Student: The target is a flavodoxin from Allisonella: MEKMNMSKRVAYFSCSGTTRRKAEQLAERVGADLFEIRASEPYTSADVRWWNPWSRCVKEHKDETCRPEFEALPNLSGVDEIWIGYPIWWYTHPRIIDTFFEQADLEGKTVHLFATSGGSGIEDSESQRREAFPDIHIVDGKRL

The starting design is a 67-residue minibinder: QSEEEEMLDTYKFFLELIIRHPKKEGKKEEAREAYEALKSGDPKVTASVVDGKLVVNGVTFPLDFDQ

Predicted complex (target, then binder):
């Protein structure tokens, strides 16, 4: 008898807690363990003042090469399926998600994307992720 | 670079986000016009952020950002 060892993970980045709440609900529905992508320098309320040209979020978004660091990589050994979630920042993902995709061991896994937003979809972020990482098996993206 | 120049550069950057994204169909021409107005350096051009929207010469542009 062949023993199947399937493991599911929900990884997410959140500032205000909206994405965290959606990630928790998703993890419960699919039977996955949670992992928070915690920025090494936590985002303060001033850092997410999107209307302020000197705020961290604006500076990071303007610099497409910006790679904000996060505290720890998840151990994805034995993980077959991962959902990666984030808030939408100006029609796409925050730069810390670029860092996560560059560093996490995602090849060979089924990858789902999800996002929270006031109205924008995940399509631009999903397209950018597929283009940048053609060897990662991204199967869908959903706005939750 | 002065604070005014940084602010104008950032407003132009926000307009570029709208111009480049196809799903902002109803605002692309207005965003391009606002961008060129800011680029011109004309002191009569007005720009500010009010209630989560960029306003250039009275025309509003929503900025999508989820915290």
């Amino acid at each position: 008898m062949e023993k199947m060892n399937m493991s599911k993970r929900v990884a997410y980045f959140s500032c205000s807690g909206t994405t965290r709440r959606k990630a928790e609900q998703l993890a419960e529905r699919v039977g996955a363990d949670l992992f928070e992508i915690r920025a090494s320098e936590p985002y303060t309320s001033a850092d997410v003042r999107w209307w302020n040209p000197w705020s961290r979020c604006v500076k990071e978004h303007k610099d497409e090469t910006c790679r904000p660091e996060f505290e720890a990589l998840p151990n994805l050994s034995g993980v077959d399926e991962i959902w990666i979630g984030y808030p939408i920042w100006w029609y796409t993902h925050p730069r810390i998600i670029d860092t996560f995709f560059e560093q996490a061991d995602l090849e060979g896994k089924t990858v789902h994307l999800f996002a929270t937003s006031g109205g924008s979809g995940i399509e631009d972020s999903e397209s950018q992720r597929r283009e940048a990482f053609p060897d990662i098996h991204i199967v869908d993206g959903k706005r939750l | 670079q002065s604070e005014e120049e940084e602010m104008l550069d950032t407003y132009k950057f926000f307009l570029e986000l709208i111009i480049r994204h196809p799903k902002k169909e109803g605002k692309k021409e207005e965003a391009r016009e606002a961008y060129e107005a800011l680029k011109s350096g004309d002191p009569k051009v007005t720009a500010s952020v009010v209630d989560g929207k960029l306003v250039v010469n009275g025309v509003t542009f929503p900025l999508d950002f989820d915290q």

What is the site like?

Tutor: It is rich in aromatics, with W50, W51, W54, W89, W90 and Y91 on target loops. The binder's first helix runs from target W54 past H61 and K62 to Y91, while its tail lies along target residues 87 to 91. All structures and outcomes here are computed, and none is confirmed by experiment. Mutated positions are the binder's, and the residues they touch are the target's.

Student: The first candidate has E to A at position 6, which grazes W54, and P to D at position 22, which has no lasting contact. Which way does predicted affinity shift?

Tutor: Upward, so both mutations carry forward. A6 rests against W54, and D22 hydrogen-bonds to Y91, which binder K24 leaves. Either could account for the gain.

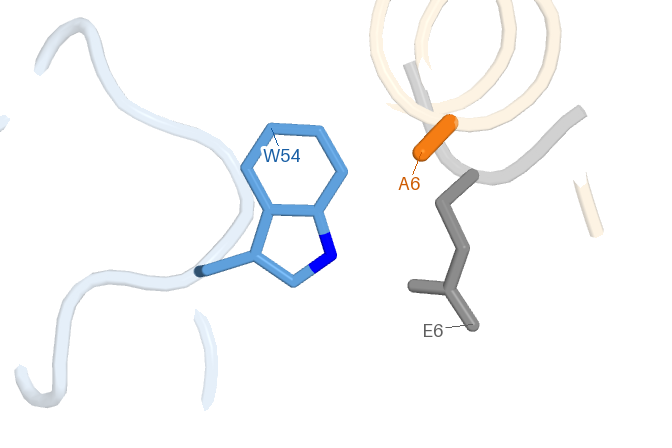
E to A at position 6 beside W54, with old side chains gray, new ones orange and target residues blue. These views use one predicted model apiece and draw its polar contacts as dashes; the description keeps to bonds found in a majority of the models.

Student: Next come F to A at position 13, F to W at position 14 and D to V at position 22. These touch H61 and K62, W90, and Y91, respectively. Where does this stand against the best design so far?

Tutor: Far behind, with no reliable pose predicted. Losing a ring, enlarging another and removing a hydrogen bond could each contribute.

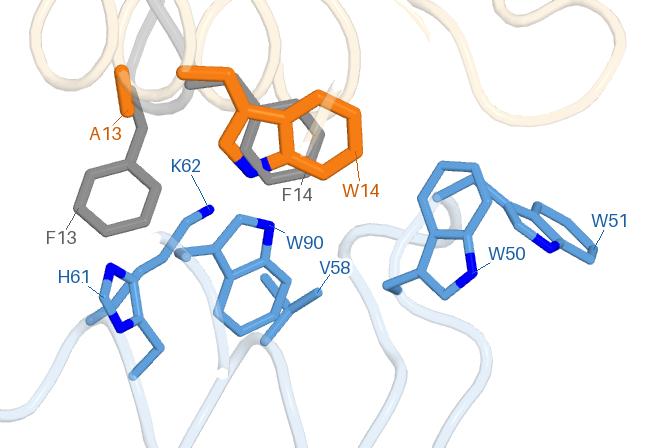
F to A at position 13 and F to W at position 14, near H61, K62 and W90.

Student: Is F to Y at position 13, against H61 and K62, with I to V at position 18, against Y91, an improvement or a regression?

Tutor: Neither; it is predicted on par and isn't kept. Y13 adds hydrogen bonding to H61, while V18 barely reaches Y91. The effects may be small or may cancel.

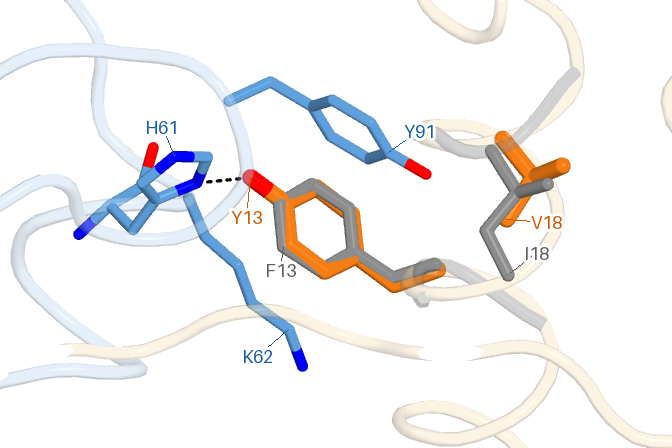
F to Y at position 13 and I to V at position 18, with H61, K62 and Y91.

Student: Verdict on G to W at position 52 with F to L at position 65? G52 skims W50, and F65 sits among V48, W50, C57, W89 and W90.

Tutor: Strongly detrimental, by prediction. The new tryptophan meets W50 and W51, and L65 keeps the same neighbors, but binder D66 loses P87 and its backbone bond to I88. The tail may be seated less well.

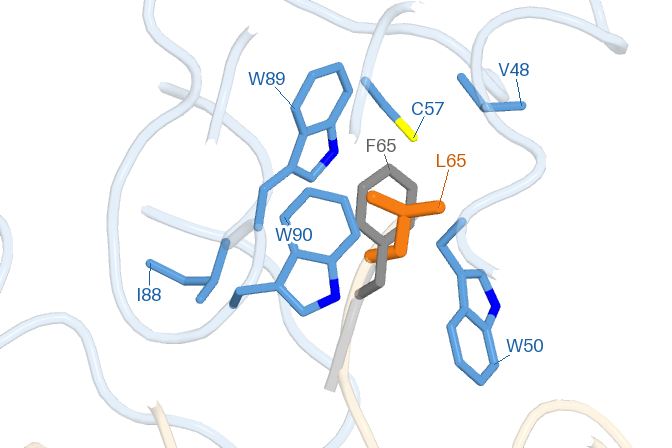
F to L at position 65 among V48, W50, C57, W89 and W90.

Student: Which way does affinity go with F to I at position 14, on W90, and L to F at position 17, on H61, W90 and Y91?

Tutor: It likely drops sharply. I14 touches W50 and W90, and F17 keeps the old partners, but binder D64 loses its backbone bond to W90. Reshaping the helix face may displace the tail.

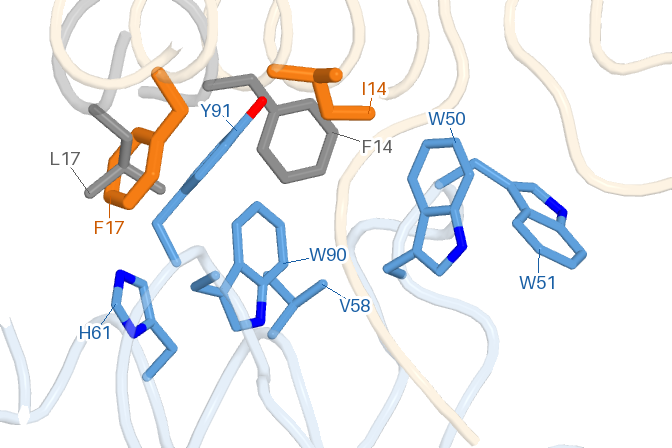
F to I at position 14 and L to F at position 17, around W90 and Y91.

Student: Where does K to S at position 23, which brushes E123, with F to N at position 65, in its pocket by W89, place us?

Tutor: Behind, in predicted binding. S23 makes no stable contact. N65 hydrogen-bonds to the W90 backbone but gives up V48, W50 and C57. A polar amide probably suits that greasy pocket poorly.

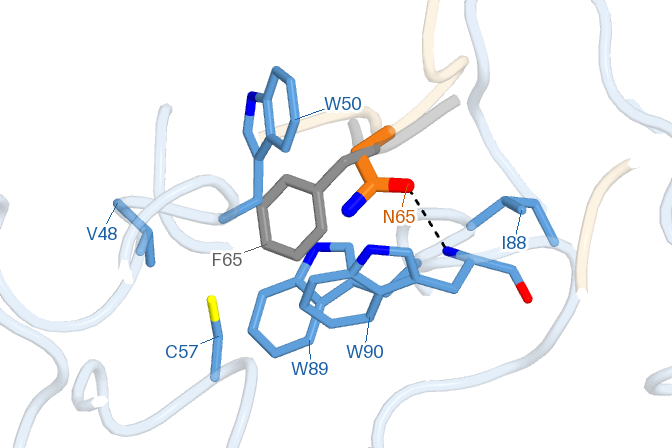
F to N at position 65 near V48, W50, C57 and W90.

Student: Take A to M at position 6, on W54; L to V at position 17, on H61, W90 and Y91; and K to E at position 23, near E123. Improvement or regression?

Tutor: A predicted regression. M6 still touches W54, V17 loses H61, E23 makes no stable contact, and binder D22 loses its hydrogen bond to Y91. That loss may matter, as may putting an acid near E123.

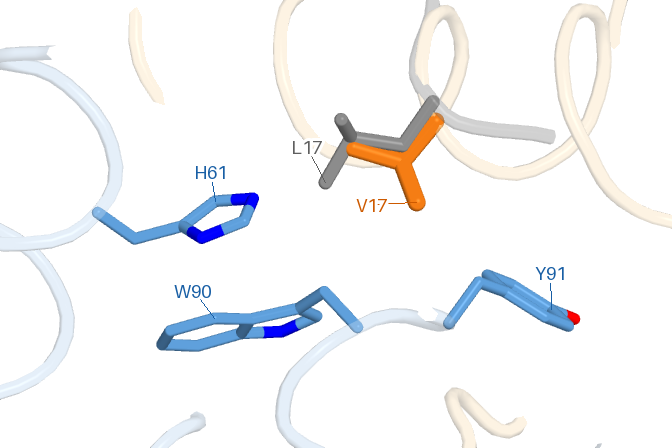
L to V at position 17 beside H61, W90 and Y91.

Student: Verdict on D to T at position 9, which has no regular partner, and F to A at position 14, on W90?

Tutor: Predicted to be very detrimental, with no dependable pose. I suspect the missing ring, since alanine can cover little of W90, though neither mutation appears alone.

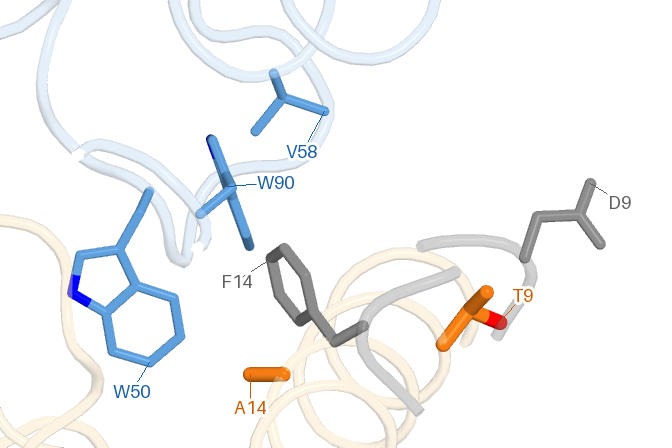
D to T at position 9 and F to A at position 14, with W50, V58 and W90.

Student: Now T to L at position 10 and F to W at position 13. T10 touches P53 and hydrogen-bonds to K62, and F13 lies on H61 and K62. Which way does affinity move?

Tutor: It likely rises a great deal, and both mutations carry forward. L10 nestles against W51, P53 and V58, while W13 adds V58 and W90 to the old partners. Burying more nonpolar surface plausibly outweighs the lost hydrogen bond.

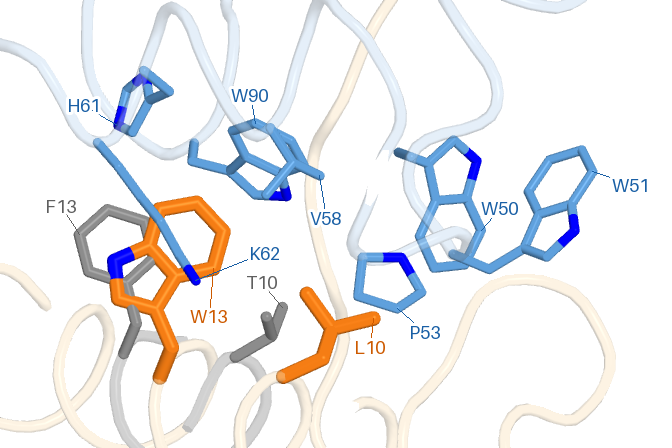
T to L at position 10 and F to W at position 13, with W51, P53, V58 and W90.

Student: Where does H to K at position 21, on Y91, with D to P at position 64 stand? D64 bonds backbone to backbone with W90 and hydrogen-bonds along G118, G119 and S120.

Tutor: Far behind the best design so far, in the prediction. K21 gains a salt bridge to D124. P64 keeps the W90 bond and trades the other bonds for packing on W50 and W90. Binder residues 13, 14 and 17 each lose a partner, so the helix may have shifted.

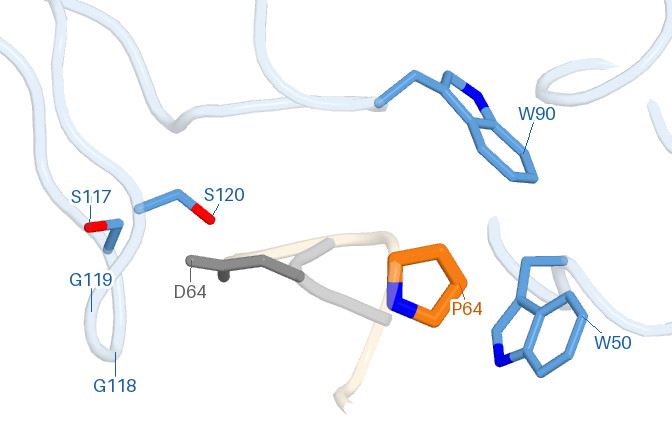
D to P at position 64, with W50, W90 and the loop from S117 to S120.

Student: Suppose D to P at position 64 comes instead with Y to F at position 11, which has no steady partner, and I to V at position 18, at the edge of Y91. Improvement or regression?

Tutor: A modelled regression. F11 and P64 reach W50, and V18 touches Y91. That may not repay the aspartate's hydrogen bonds and the helix's lost contacts with V58 and H61.

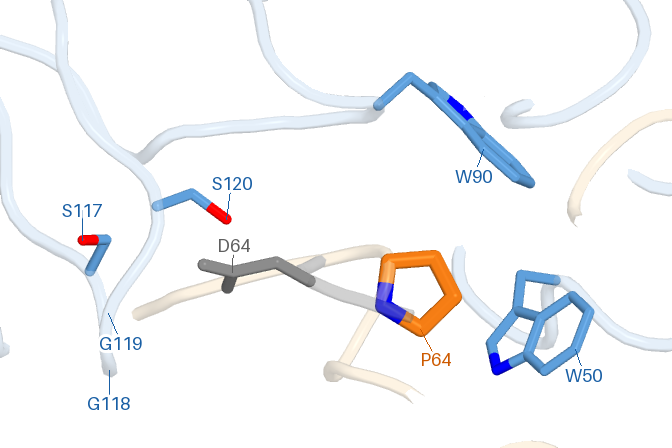
D to P at position 64 near W50, W90 and S120.

Student: Verdict on those same mutations at positions 11 and 64, now with L to I at position 17, on H61, W90 and Y91?

Tutor: Neutral in the prediction, and not kept. F11 and P64 again meet W50, while I17 holds W90 and Y91. So proline can be tolerated, though the contacts don't explain why this combination fares better than the previous one.

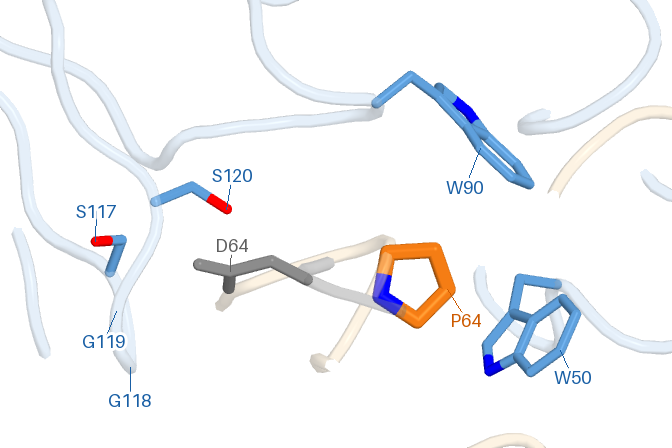
D to P at position 64, shown with W50, W90 and G118.

Student: Which way does affinity go with L to Y at position 63, on W50, and D to E at position 64, along the S120 loop?

Tutor: It likely drops. Y63 stays on W50, but E64 keeps only the backbone bond to W90. The longer acid seems to miss the loop without gaining packing in return.

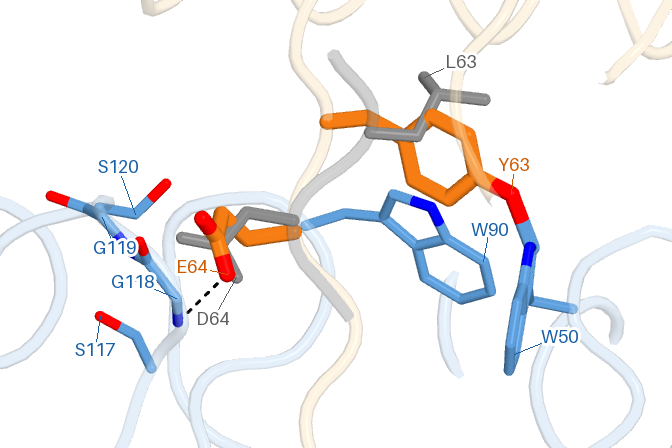
L to Y at position 63 and D to E at position 64, with W50, W90 and S120.

Student: Where does Y to F at position 11, still without a partner, plus F to V at position 65, in the pocket, stand?

Tutor: Far behind, as computed. F11 finds no steady contact, and V65 loses V48 and C57, although binder Q67 gains backbone bonds. With these neighbors, valine may leave the pocket underfilled.

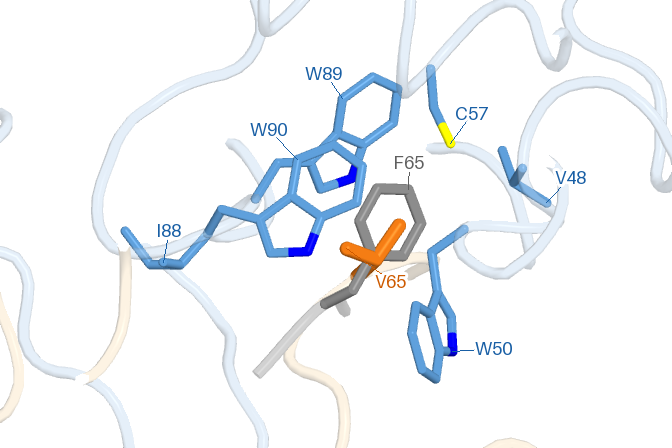
F to V at position 65 among V48, W50, C57 and W89.

Student: Now G to V at position 52, skimming W50; D to P at position 64, along the S120 loop; and F to V at position 65, in the pocket. Improvement or regression?

Tutor: A predicted improvement, and all three carry forward. V52 touches W51 and hydrogen-bonds through its backbone to W50. P64 lies on W50 and W90, and V65 now reaches C57. Binder L10 and L54 also gain W50. The mutations may work together to enclose that tryptophan, which could explain why two of them fare better here than before.

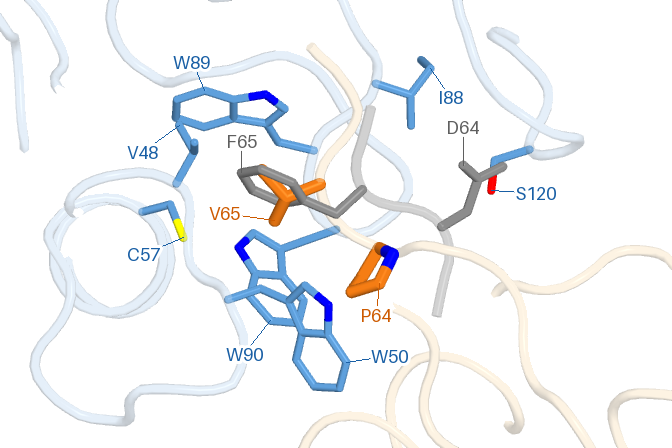
D to P at position 64 and F to V at position 65, with W50, C57 and W90.

Student: Verdict on L to N at position 10, against W50, W51, P53 and V58, with Y to L at position 11, now on W50?

Tutor: Predicted neutral, so neither is kept. N10 hydrogen-bonds to the backbone of W50 and W51, and L11 stays on W50. Well-placed polar bonds may substitute for leucine's packing.

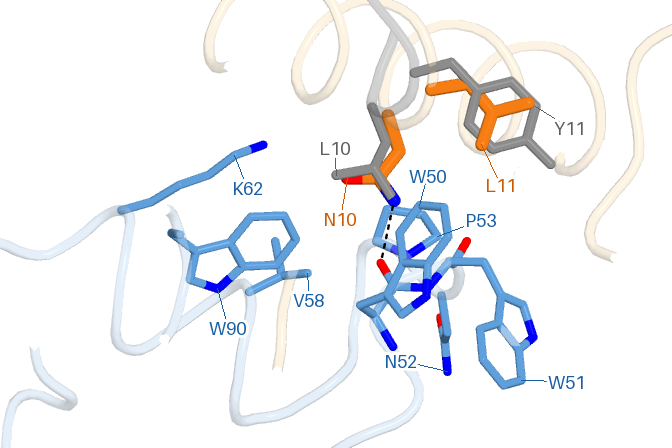
L to N at position 10 and Y to L at position 11, near W50, W51 and P53.

Student: Which way does affinity shift with A to Y at position 6, P to F at position 64 and V to W at position 65? A6 touches P53 and W54, and the other two lie against W50 and W90.

Tutor: Steeply downward in the prediction, with no trustworthy pose. Three added aromatics may crowd the interface, but I can't single one out.

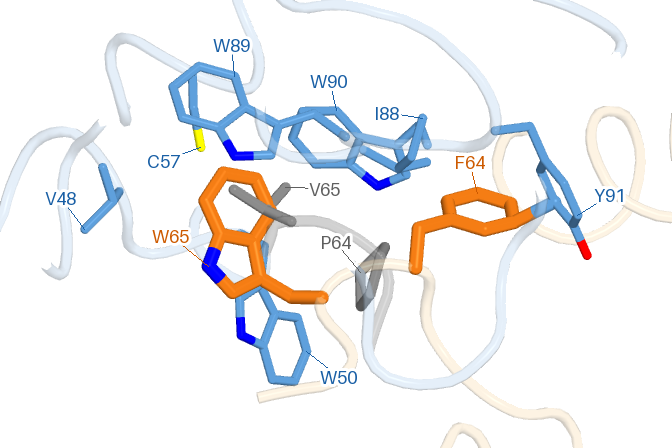
P to F at position 64 and V to W at position 65, near W50, W89 and W90.

Student: Where does W to N at position 13, on H61, K62 and W90, with D to L at position 22, bonded to Y91, stand?

Tutor: Far behind, and again no convincing pose is predicted. Losing the broad ring, the hydrogen bond or both could be responsible.

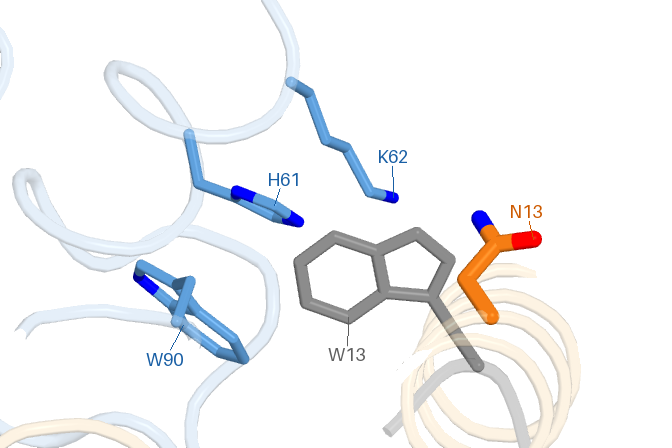
W to N at position 13 beside H61, K62 and W90.

Student: Which design is best overall?

Tutor: The one carrying A6, L10, W13, D22, V52, P64 and V65, predicted to bind far better than the start: QSEEEAMLDLYKWFLELIIRHDKKEGKKEEAREAYEALKSGDPKVTASVVDVKLVVNGVTFPLPVDQ

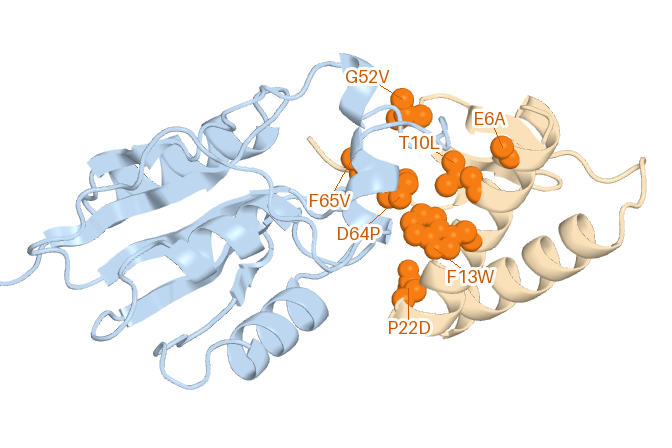
The final complex, with target pale blue, binder pale orange and side chains that differ from the start as orange spheres.

Student: What does this target want from a binder?

Tutor: The predictions favor nonpolar cover for its tryptophans W50, W51 and W90. On the binder helix, that means a large aromatic at 13, phenylalanine at 14 and a medium aliphatic at 17. Position 10 takes leucine, or asparagine that reaches the target backbone. Alanine at 6 and aspartate at 22, bonding to target Y91, are favored as a pair.

In the tail, binder residues 64, 66 and 67 hold the target through backbone hydrogen bonds, and 65 prefers a nonpolar side chain. Valines at 52 and 65 with proline at 64 are favored as a set, and the latter two give no gain in other combinations.

The predictions argue against small side chains at 13, replacing F14 or D22, a polar residue at 65, and crowding the tail with large rings, though each warning comes from candidates with several mutations.